# A nanobody against a Streptomyces N-acetyltransferase, one design at a time

The residue to watch is a leucine on the target, in a proline-rich loop with an aspartate and a tyrosine close behind it. The target was an N-acetyltransferase from Streptomyces, and the binder was a nanobody. Structures and outcomes alike were computed; no assay decided any of them.

Target sequence: MDPHDESTVIGADGLLLRPWREQHLPAVLTAYEDPAMRRWLAVQVSGPDGAADWLEAQRTGWASGTRFAFAVTERGREDELLGNVVMKQLDLVNGQAEMGYWTTAPARGRGVASRALAALTDWAFTTFGEQGLLRLELLHQLDNVASCRVAEKCGYPLARVIPALPPDYPLDGHVHVREAPVAAAVVSPPADRRGEAAGTGGGRASGR

Starting binder: EVQLVESGGGLVQAGGSLRLSCVASGIKVDESPMAWYRQPPGNERDWVATIRDEKTYYADSVKGRFTVSRDNAKNTLYLQMNSLEPEDTATYYCWDFIFDIWGQGTLVTVSS

Computed backbone of the complex, before any changes:
Amino acid sequence: MDPHDESTVIGADGLLLRPWREQHLPAVLTAYEDPAMRRWLAVQVSGPDGAADWLEAQRTGWASGTRFAFAVTERGREDELLGNVVMKQLDLVNGQAEMGYWTTAPARGRGVASRALAALTDWAFTTFGEQGLLRLELLHQLDNVASCRVAEKCGYPLARVIPALPPDYPLDGHVHVREAPVAAAVVSPPADRRGEAAGTGGGRASGR
Amino acid sequence: EVQLVESGGGLVQAGGSLRLSCVASGIKVDESPMAWYRQPPGNERDWVATIRDEKTYYADSVKGRFTVSRDNAKNTLYLQMNSLEPEDTATYYCWDFIFDIWGQGTLVTVSS
Repeated sequence: MDPHDESTVIGADGLLLRPWREQHLPAVLTAYEDPAMRRWLAVQVSGPDGAADWLEAQRTGWASGTRFAFAVTERGREDELLGNVVMKQLDLVNGQAEMGYWTTAPARGRGVASRALAALTDWAFTTFGEQGLLRLELLHQLDNVASCRVAEKCGYPLARVIPALPPDYPLDGHVHVREAPVAAAVVSPPADRRGEAAGTGGGRASGR
Repeated sequence: EVQLVESGGGLVQAGGSLRLSCVASGIKVDESPMAWYRQPPGNERDWVATIRDEKTYYADSVKGRFTVSRDNAKNTLYLQMNSLEPEDTATYYCWDFIFDIWGQGTLVTVSS
């Protein structure tokens, strides 16, 4: 299976996640006019040339295998953009990647971020687990309480605090980590095993 | 493996200068945002300077006196500290944003 295939579609929990296409660009421009996007995102997109550059960057990331960004829509209403979810900085040598997302202003408060992140998390481990993906990270600045809640809800517990990187990241950051799922369940001894309990460990976690 | 090693600290009189070095291995200093932090005795670490995308940024308390730079051939980040004041006394650390790796620090003591 070629994970670089731009025809990939992820359907989960009432959402569809699709690679970004030119048809989405008007909605991207509208989304980036929102003050919350300006506050929380380092990258800004303005004007048709900026949108085209933004799309090309997504395509380049797909082609290089390091960044996989998806447009988020609701099933049955694919003409309404709800947000973006991305796995980025995929590093299979060290077994890690970073997750990111944003939602459009109208889509906030509807559980879109959590549902999209959960769907992409499952896709990431399914697609890259056997290639060595061990953990996914989600980073947010200390005062972004909404992102903290999304991370916790999706099974990304807080792992560490990292320092600010002013000016663009003026506050310390939270790093939330989701480990790859355990591959196999331990089989309990059957009753006919003479009352002996036998079991083996389930999965493996590999350190850096 | 990624490592950062600081050096160049020491005792200096107020008004003096020091140059700190941070030698990196396992990463290239020109491919990662990096920062200098300092920890005064008994206090929290404070941001000092950032180098990112060929741009440099400084805390107000050091602006005009400190300069961050790098030598890509030596894979080394520098902090040139001029016009040192007793309030600059601290252990100085370099930090890599991508890998979240700190050096062990180098102590700078500025006497009055």

Numbering ran straight along each chain. That leucine was Leu165, and in the starting model the binder's Pro33 (CDR1), Thr50 (CDR2), Trp95 and Phe97 (both CDR3) all packed against it. Around it, the binder's framework residues Tyr37 and Trp102 lay on the target's Pro163, and Trp47 lay on Pro166. Arg52 paired with the target's Asp168, Tyr57 covered Pro167, and Asp100 paired with the target's Arg160, on a neighboring strand. This was the first incumbent.

## T50R/R52Y/F97M

Three mutations came together. Thr50 packed on the target's Leu165 and hydrogen-bonded to the backbone of Pro166; Arg52 held Asp168 in a salt bridge; Phe97 packed on Leu165 and Tyr169. With T50R/R52Y/F97M in place, the binder was predicted to underperform the incumbent by a wide margin, so the incumbent stayed. The model gave no reliable placement for the new side chains. One likely cost is charge: tyrosine cannot replace arginine's salt bridge to Asp168.

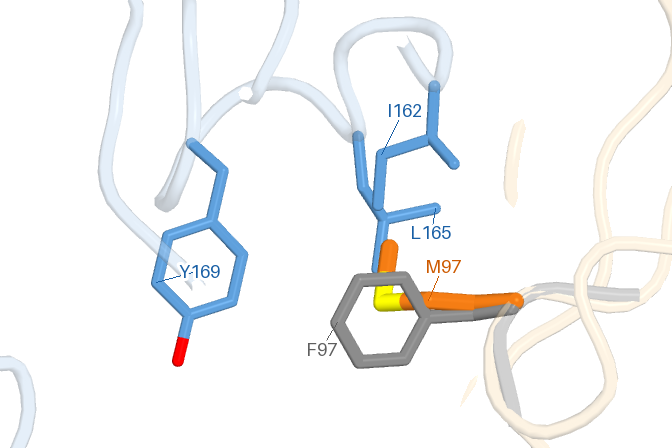
F97M in close-up, the variant laid onto the earlier design's pose, with the target's Ile162, Leu165 and Tyr169; old side chain gray, new one orange, target residues blue. Only one of the repeated predictions is pictured each time, with dashes for its possible hydrogen bonds; the description keeps to bonds found in a majority of the models.

## W95R/D100N

Both mutations fell in CDR3. Trp95 packed on the target's Pro163 and Leu165, while Asp100 paired with Arg160 and packed on Ile162. In the model, W95R/D100N rendered the binder far less sticky toward the target, and the incumbent was kept. No trustworthy new contacts could be read. Arginine probably suited the nonpolar surface of Pro163 and Leu165 less well than the broad aromatic ring had, though the two changes were not separated.

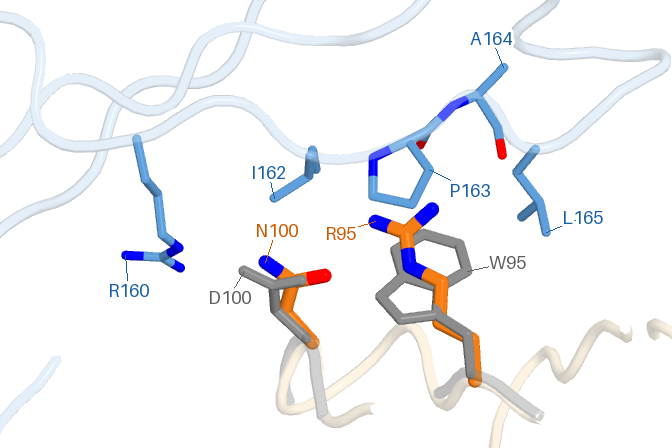
W95R and D100N, the variant laid onto the earlier design's pose, with the target's Arg160, Ile162, Pro163, Ala164 and Leu165.

## P33Y/Y57D

Pro33 in CDR1 packed on the target's Leu165, and Tyr57 in CDR2 packed on Pro167. It was P33Y/Y57D whose consequences came next: predicted binding worsened, plainly but not drastically, and the incumbent stood. The new interface was too uncertain to describe. Aspartate likely gave up the aromatic cover over Pro167, but the larger residue at 33 may have mattered too.

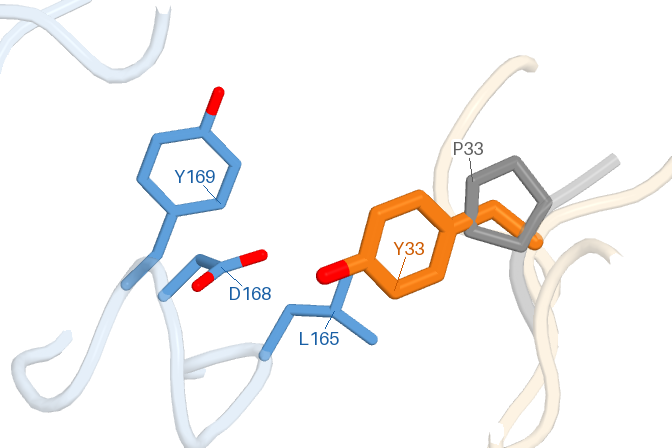
P33Y, the variant laid onto the earlier design's pose, with the target's Leu165, Asp168 and Tyr169.

## T50V/F99T

Thr50 was again packed on the target's Leu165 and bonded to the backbone of Pro166. Phe99, in CDR3, only grazed Asn94. The T50V/F99T variant's predicted affinity for the target decreased sharply, and the incumbent remained. Its contacts could not be placed with confidence. Valine is close to threonine in size but has no hydroxyl, so the lost hydrogen bond may be part of the cost.

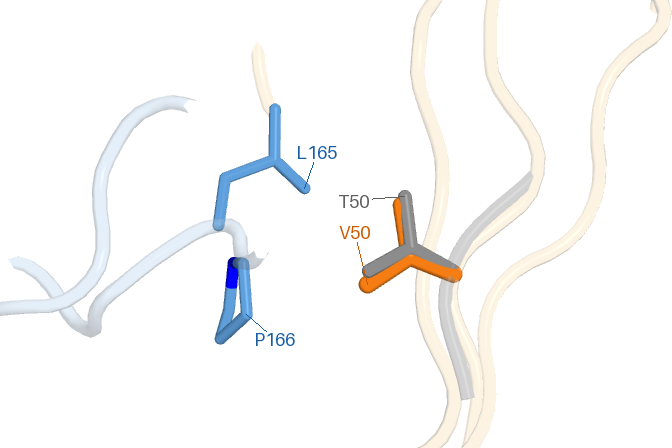
T50V, the variant laid onto the earlier design's pose, with the target's Leu165 and Pro166.

## Y57D/D100E

Tyr57 covered the target's Pro167; Asp100 paired with Arg160 and packed on Ile162. With Y57D/D100E in place, the binder was expected to underperform the incumbent badly, and it was set aside. The model did not settle on an interface. Glutamate kept the negative charge but was longer, so charge alone evidently did not rescue the pair; losing the ring at 57 is again a plausible contributor.

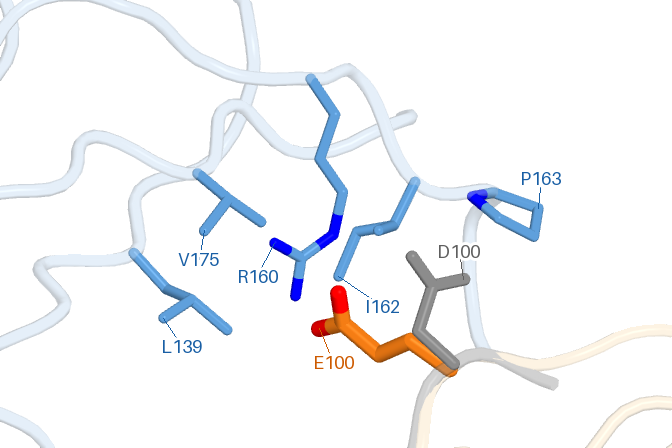
D100E, the variant laid onto the earlier design's pose, with the target's Leu139, Arg160, Ile162, Pro163 and Val175.

## F97H/I98R

Phe97 packed on the target's Leu165 and Tyr169, and its CDR3 neighbor Ile98 merely brushed Gln89. On the computed model, F97H/I98R rendered the binder plainly stickier toward the target, and it became the incumbent. The pose shifted. His97 still packed on Leu165, while Arg98 packed on Gln89, hydrogen-bonded to its backbone and formed a salt bridge with Asp91. That new charge pairing is a likely source of the gain, though the histidine came along with it.

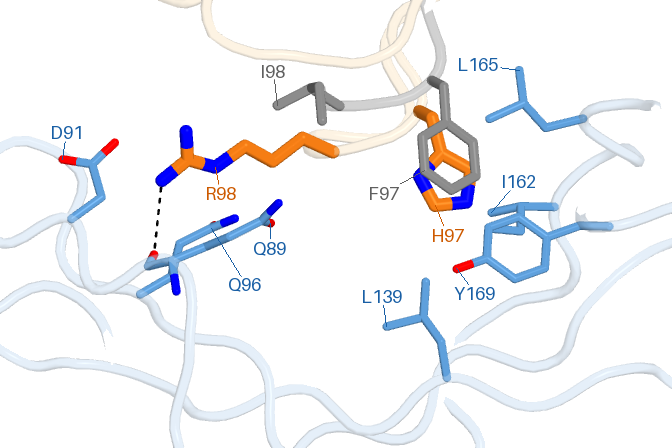
F97H and I98R, with the target's Gln89, Asp91, Gln96, Leu139, Ile162, Leu165 and Tyr169.

## A35D/R98Y

Ala35, in CDR1, sat at the edge of the target's Leu165. Arg98 held Gln89 and Asp91. It was A35D/R98Y whose effect was modeled here: predicted binding worsened greatly, and the incumbent was retained. The new side chains had no dependable position. Tyrosine carries no positive charge to pair with Asp91, which probably hurt; an aspartate near Leu165 may have added to it.

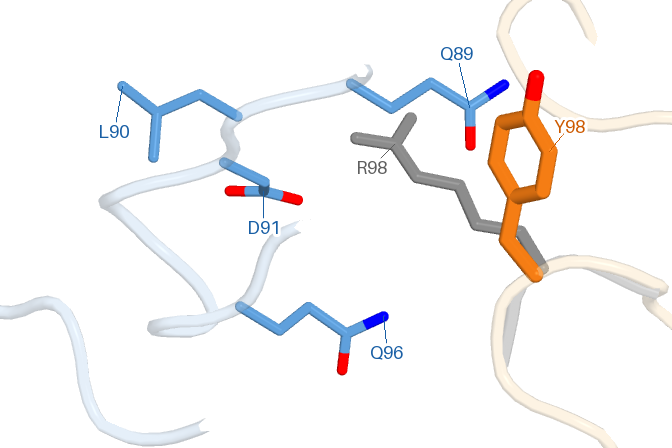
R98Y, the variant laid onto the earlier design's pose, with the target's Gln89, Leu90, Asp91 and Gln96.

## M34D/T50S/R98Y

Met34 in CDR1 lightly touched the target's Leu165, Thr50 packed there and bonded to the backbone of Pro166, and Arg98 paired with Asp91. The M34D/T50S/R98Y variant's predicted affinity for the target decreased severely, leaving the incumbent in place. No clear interface emerged. The lost charge at 98 offers a reasonable explanation, but nothing here isolated it from the other two changes.

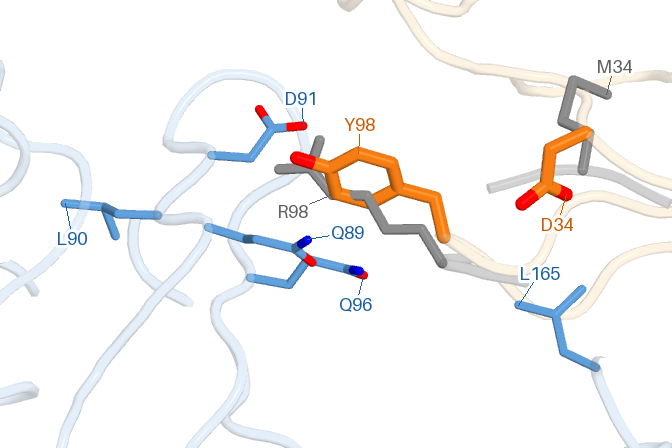
R98Y and M34D, the variant laid onto the earlier design's pose, with the target's Gln89, Leu90, Asp91, Gln96 and Leu165.

## T50Y/R52S

Thr50 kept its contacts with the target's Leu165 and Pro166. Arg52 paired with Asp168 and also packed on and hydrogen-bonded to Tyr169. With T50Y/R52S in place, the binder was predicted to underperform the incumbent by a large margin, so nothing was carried forward. This time the contacts were legible: Tyr50 packed across Leu165, Pro166 and Pro167 and hydrogen-bonded to Asp168, but Ser52 held nothing steadily. The pose shifted and Pro33 left Leu165. A short, uncharged serine could not replace arginine's salt bridge, and the added tyrosine contacts apparently did not compensate.

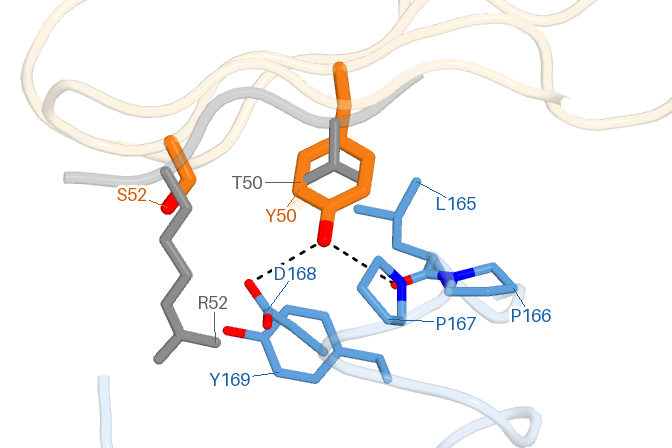
T50Y and R52S, with the target's Leu165, Pro166, Pro167, Asp168 and Tyr169.

## G26S/Y57V/H97I

Gly26 in CDR1 skimmed the target's Asn94, Tyr57 packed on Pro167, and His97 packed on Leu165. In the model, G26S/Y57V/H97I rendered the binder much less sticky toward the target, and the incumbent held its place. The variant's contacts were unresolved. Valine is nonpolar but lacks tyrosine's ring, so weaker cover over Pro167 is one possible reason among three changes.

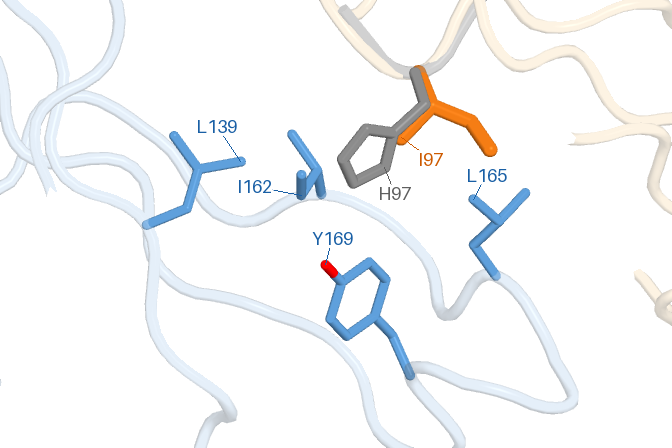
H97I, the variant laid onto the earlier design's pose, with the target's Leu139, Ile162, Leu165 and Tyr169.

## H97M/F99Q

His97 packed on the target's Leu165; Phe99 now packed on Asn94 and Gln96. It was H97M/F99Q whose consequences were computed next: predicted binding worsened, and the incumbent stayed. The pose moved, Met97 packed on Tyr169 instead of Leu165, and Gln99 only skirted Asp91, Asn94 and Gln96. Trading the phenylalanine's packing for such loose contact may explain the loss.

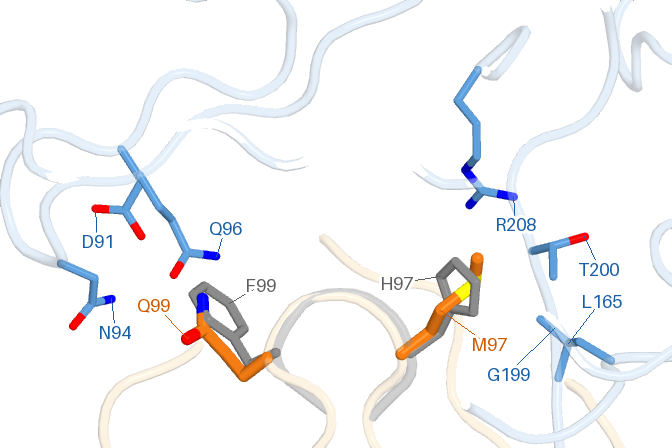
H97M and F99Q, the old binder laid onto the new pose, with the target's Asp91, Asn94, Gln96, Leu165, Gly199, Thr200 and Arg208.

## M34L/D100H

Met34 grazed the target's Leu165. Asp100 paired with Arg160 and packed on it and Ile162. The M34L/D100H variant's predicted affinity for the target increased plainly, and it became the incumbent. His100 hydrogen-bonded to Glu137 and packed on Arg160, Ile162 and Val175, whereas Leu34 made no steady contact. Pro33 and Trp95 lost their packing on Leu165. The histidine's broader set of contacts probably outweighed the lost salt bridge.

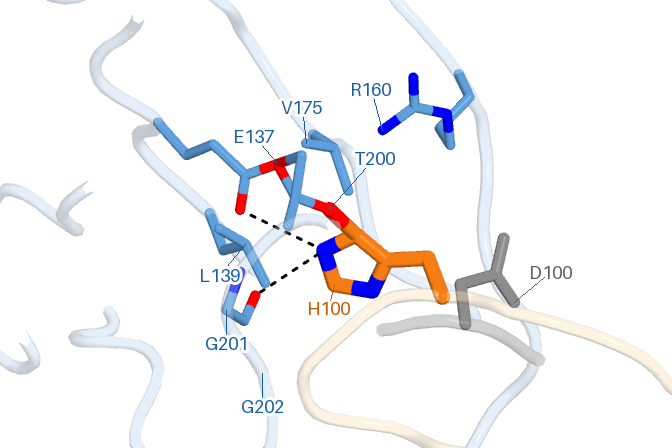
D100H, with the target's Glu137, Leu139, Arg160, Val175, Thr200, Gly201 and Gly202.

## K28D/F99N

Lys28, in CDR1, had no steady contact with the target; Phe99 packed on Asn94 and Gln96. With K28D/F99N in place, the binder was predicted to underperform the incumbent, which was kept. Asn99 hydrogen-bonded to Gln96, but the pose shifted, and both Thr50's bond to the Pro166 backbone and His100's bond to Glu137 disappeared. Those losses could account for the result; Asp28 itself touched nothing steadily.

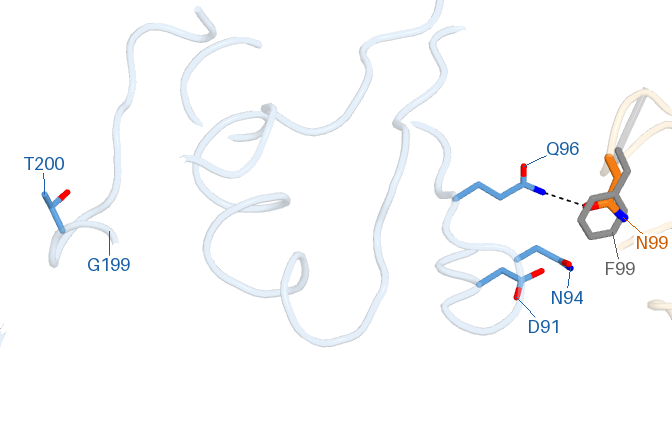
F99N, with the target's Asp91, Asn94, Gln96, Gly199 and Thr200.

## T56I/F99N

Thr56, in CDR2, also had no steady target contact, and Phe99 again packed on the target's Asn94 and Gln96. In the model, T56I/F99N rendered the binder less sticky toward the target, and the incumbent remained. Ile56 still reached nothing steady, Asn99 bonded to Gln96, and in the shifted pose His97 lost its packing on Tyr169. That lost packing may have contributed, but the contacts did not assign blame to either mutation.

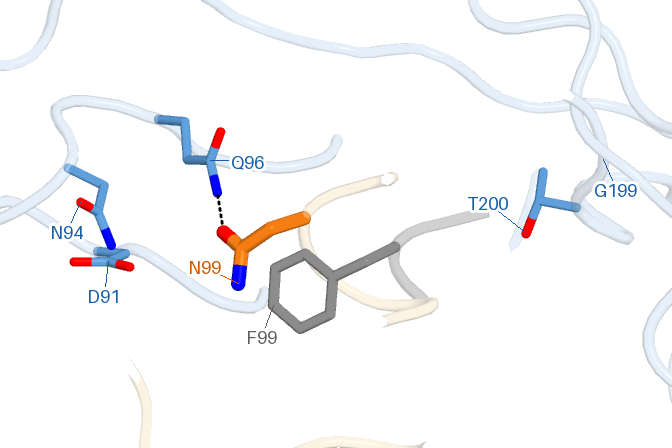
F99N, in the design that also carried T56I, with the target's Asp91, Asn94, Gln96, Gly199 and Thr200.

## R52L/F99L

Arg52 packed on and paired with the target's Asp168, although the target's Arg204, of like charge, lay nearby. Phe99 packed on Asn94 and Gln96. It was R52L/F99L whose effect was tested in the model: predicted binding worsened greatly, and the incumbent was unchanged. The new contacts were not reliably placed. Leucine has no charge to offer Asp168, which is the simplest available inference.

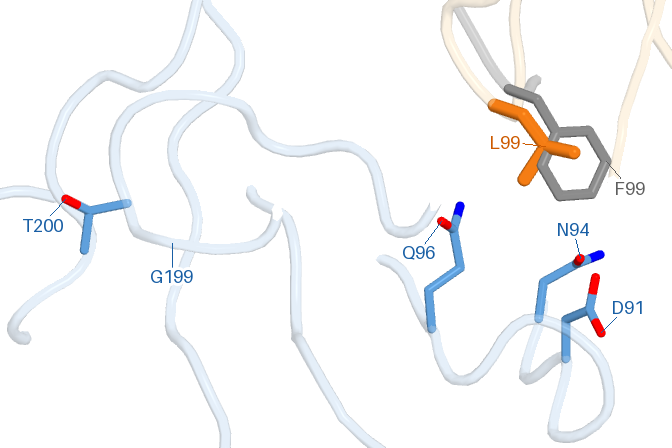
F99L, with the target's Asp91, Asn94, Gln96, Gly199 and Thr200.

## R52K/H97D/R98K

Arg52 paired with the target's Asp168, His97 packed on Leu165 and Tyr169, and Arg98 lightly touched Gln89, Asp91 and Gln96. The R52K/H97D/R98K variant's predicted affinity for the target was maintained, roughly level with the incumbent, which was kept. Lys52 preserved the salt bridge to Asp168, Lys98 formed one with Asp91, and Asp97 packed on Leu165 while pairing with Arg204. In the shifted pose, His100 exchanged its bond to Glu137 for one to Arg160. Well-matched charges probably helped these swaps break even.

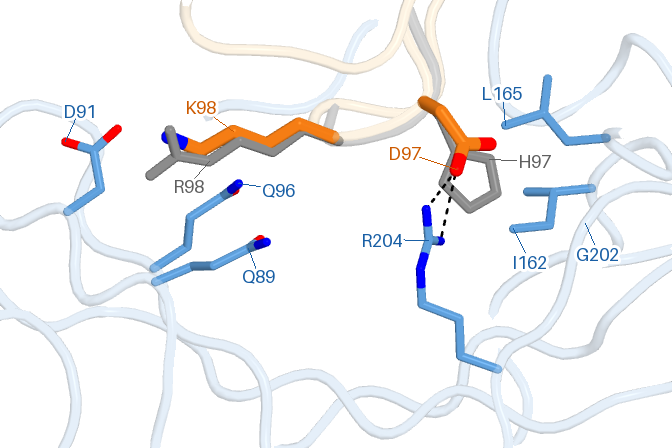
H97D and R98K, the old binder laid onto the new pose, with the target's Gln89, Asp91, Gln96, Ile162, Leu165, Gly202 and Arg204.

## P33V/T50S/F99N

Pro33 barely reached the target's Leu165, Thr50 packed there and bonded to the backbone of Pro166, and Phe99 packed on Asn94 and Gln96. With P33V/T50S/F99N in place, the binder was predicted to outperform the incumbent plainly, and it took over that role. Val33 and Ser50 made only light contact. Asn99 bonded to Gln96, while Arg98 gained a hydrogen bond to Gln89 and packing on Gln96. This polar cluster may have helped, but the same Asn99 bond had appeared in two weaker designs, so it cannot be the whole explanation.

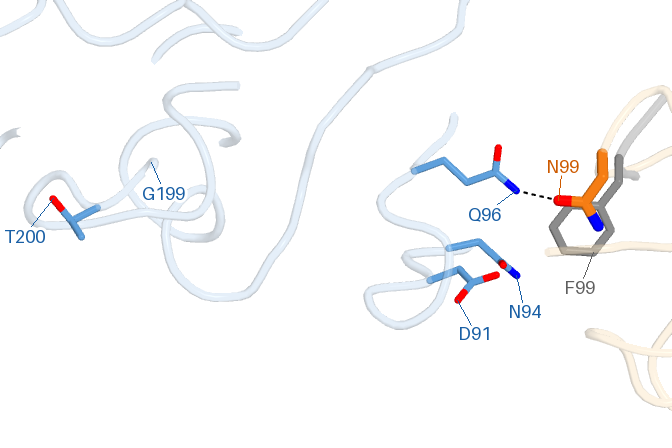
F99N, in the design that also carried P33V and T50S, with the target's Asp91, Asn94, Gln96, Gly199 and Thr200.

## The best design

That last design was the best overall, and it was predicted to be far better than the start. It carried P33V/M34L/T50S/F97H/I98R/F99N/D100H.

Final binder: EVQLVESGGGLVQAGGSLRLSCVASGIKVDESVLAWYRQPPGNERDWVASIRDEKTYYADSVKGRFTVSRDNAKNTLYLQMNSLEPEDTATYYCWDHRNHIWGQGTLVTVSS

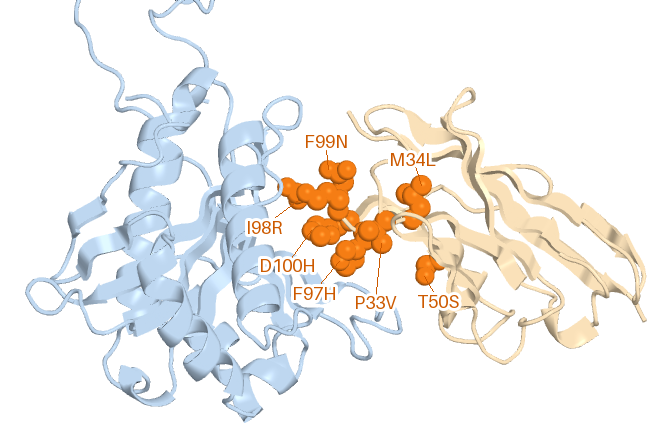
The whole final complex, target pale blue and binder pale orange, with the side chains that differ from the start as orange spheres.

## What this target wants from a binder

The predictions favor an aromatic platform over the proline-rich loop. Tyr37, Trp47 and Trp102 formed much of it and were never varied. Tyr57 belonged over the target's Pro167: every design that replaced it, with aspartate or valine, fell behind, though always alongside another change. Trp95 also looked worth keeping, on the evidence of one combined design.

Position 52 favored a positive charge facing Asp168. Lysine was tolerated, while tyrosine, serine and leucine all came with large predicted losses. Position 98 likewise favored arginine or lysine near Gln89 and Asp91, and tyrosine did poorly both times.

Position 100 favored histidine, which reached Glu137, Arg160, Ile162 and Val175; asparagine and glutamate appeared only in weaker designs. At 97, histidine and aspartate fared better than methionine or isoleucine, but never in isolation. Positions 50 and 99 depended on their surroundings: serine at 50 and asparagine at 99 each appeared in both losing designs and the best one. Near Leu165, the predictions gave no support for aspartate at 34 or 35. The safest course was to keep the aromatic cover and the matched charges, and to judge the rest in combination.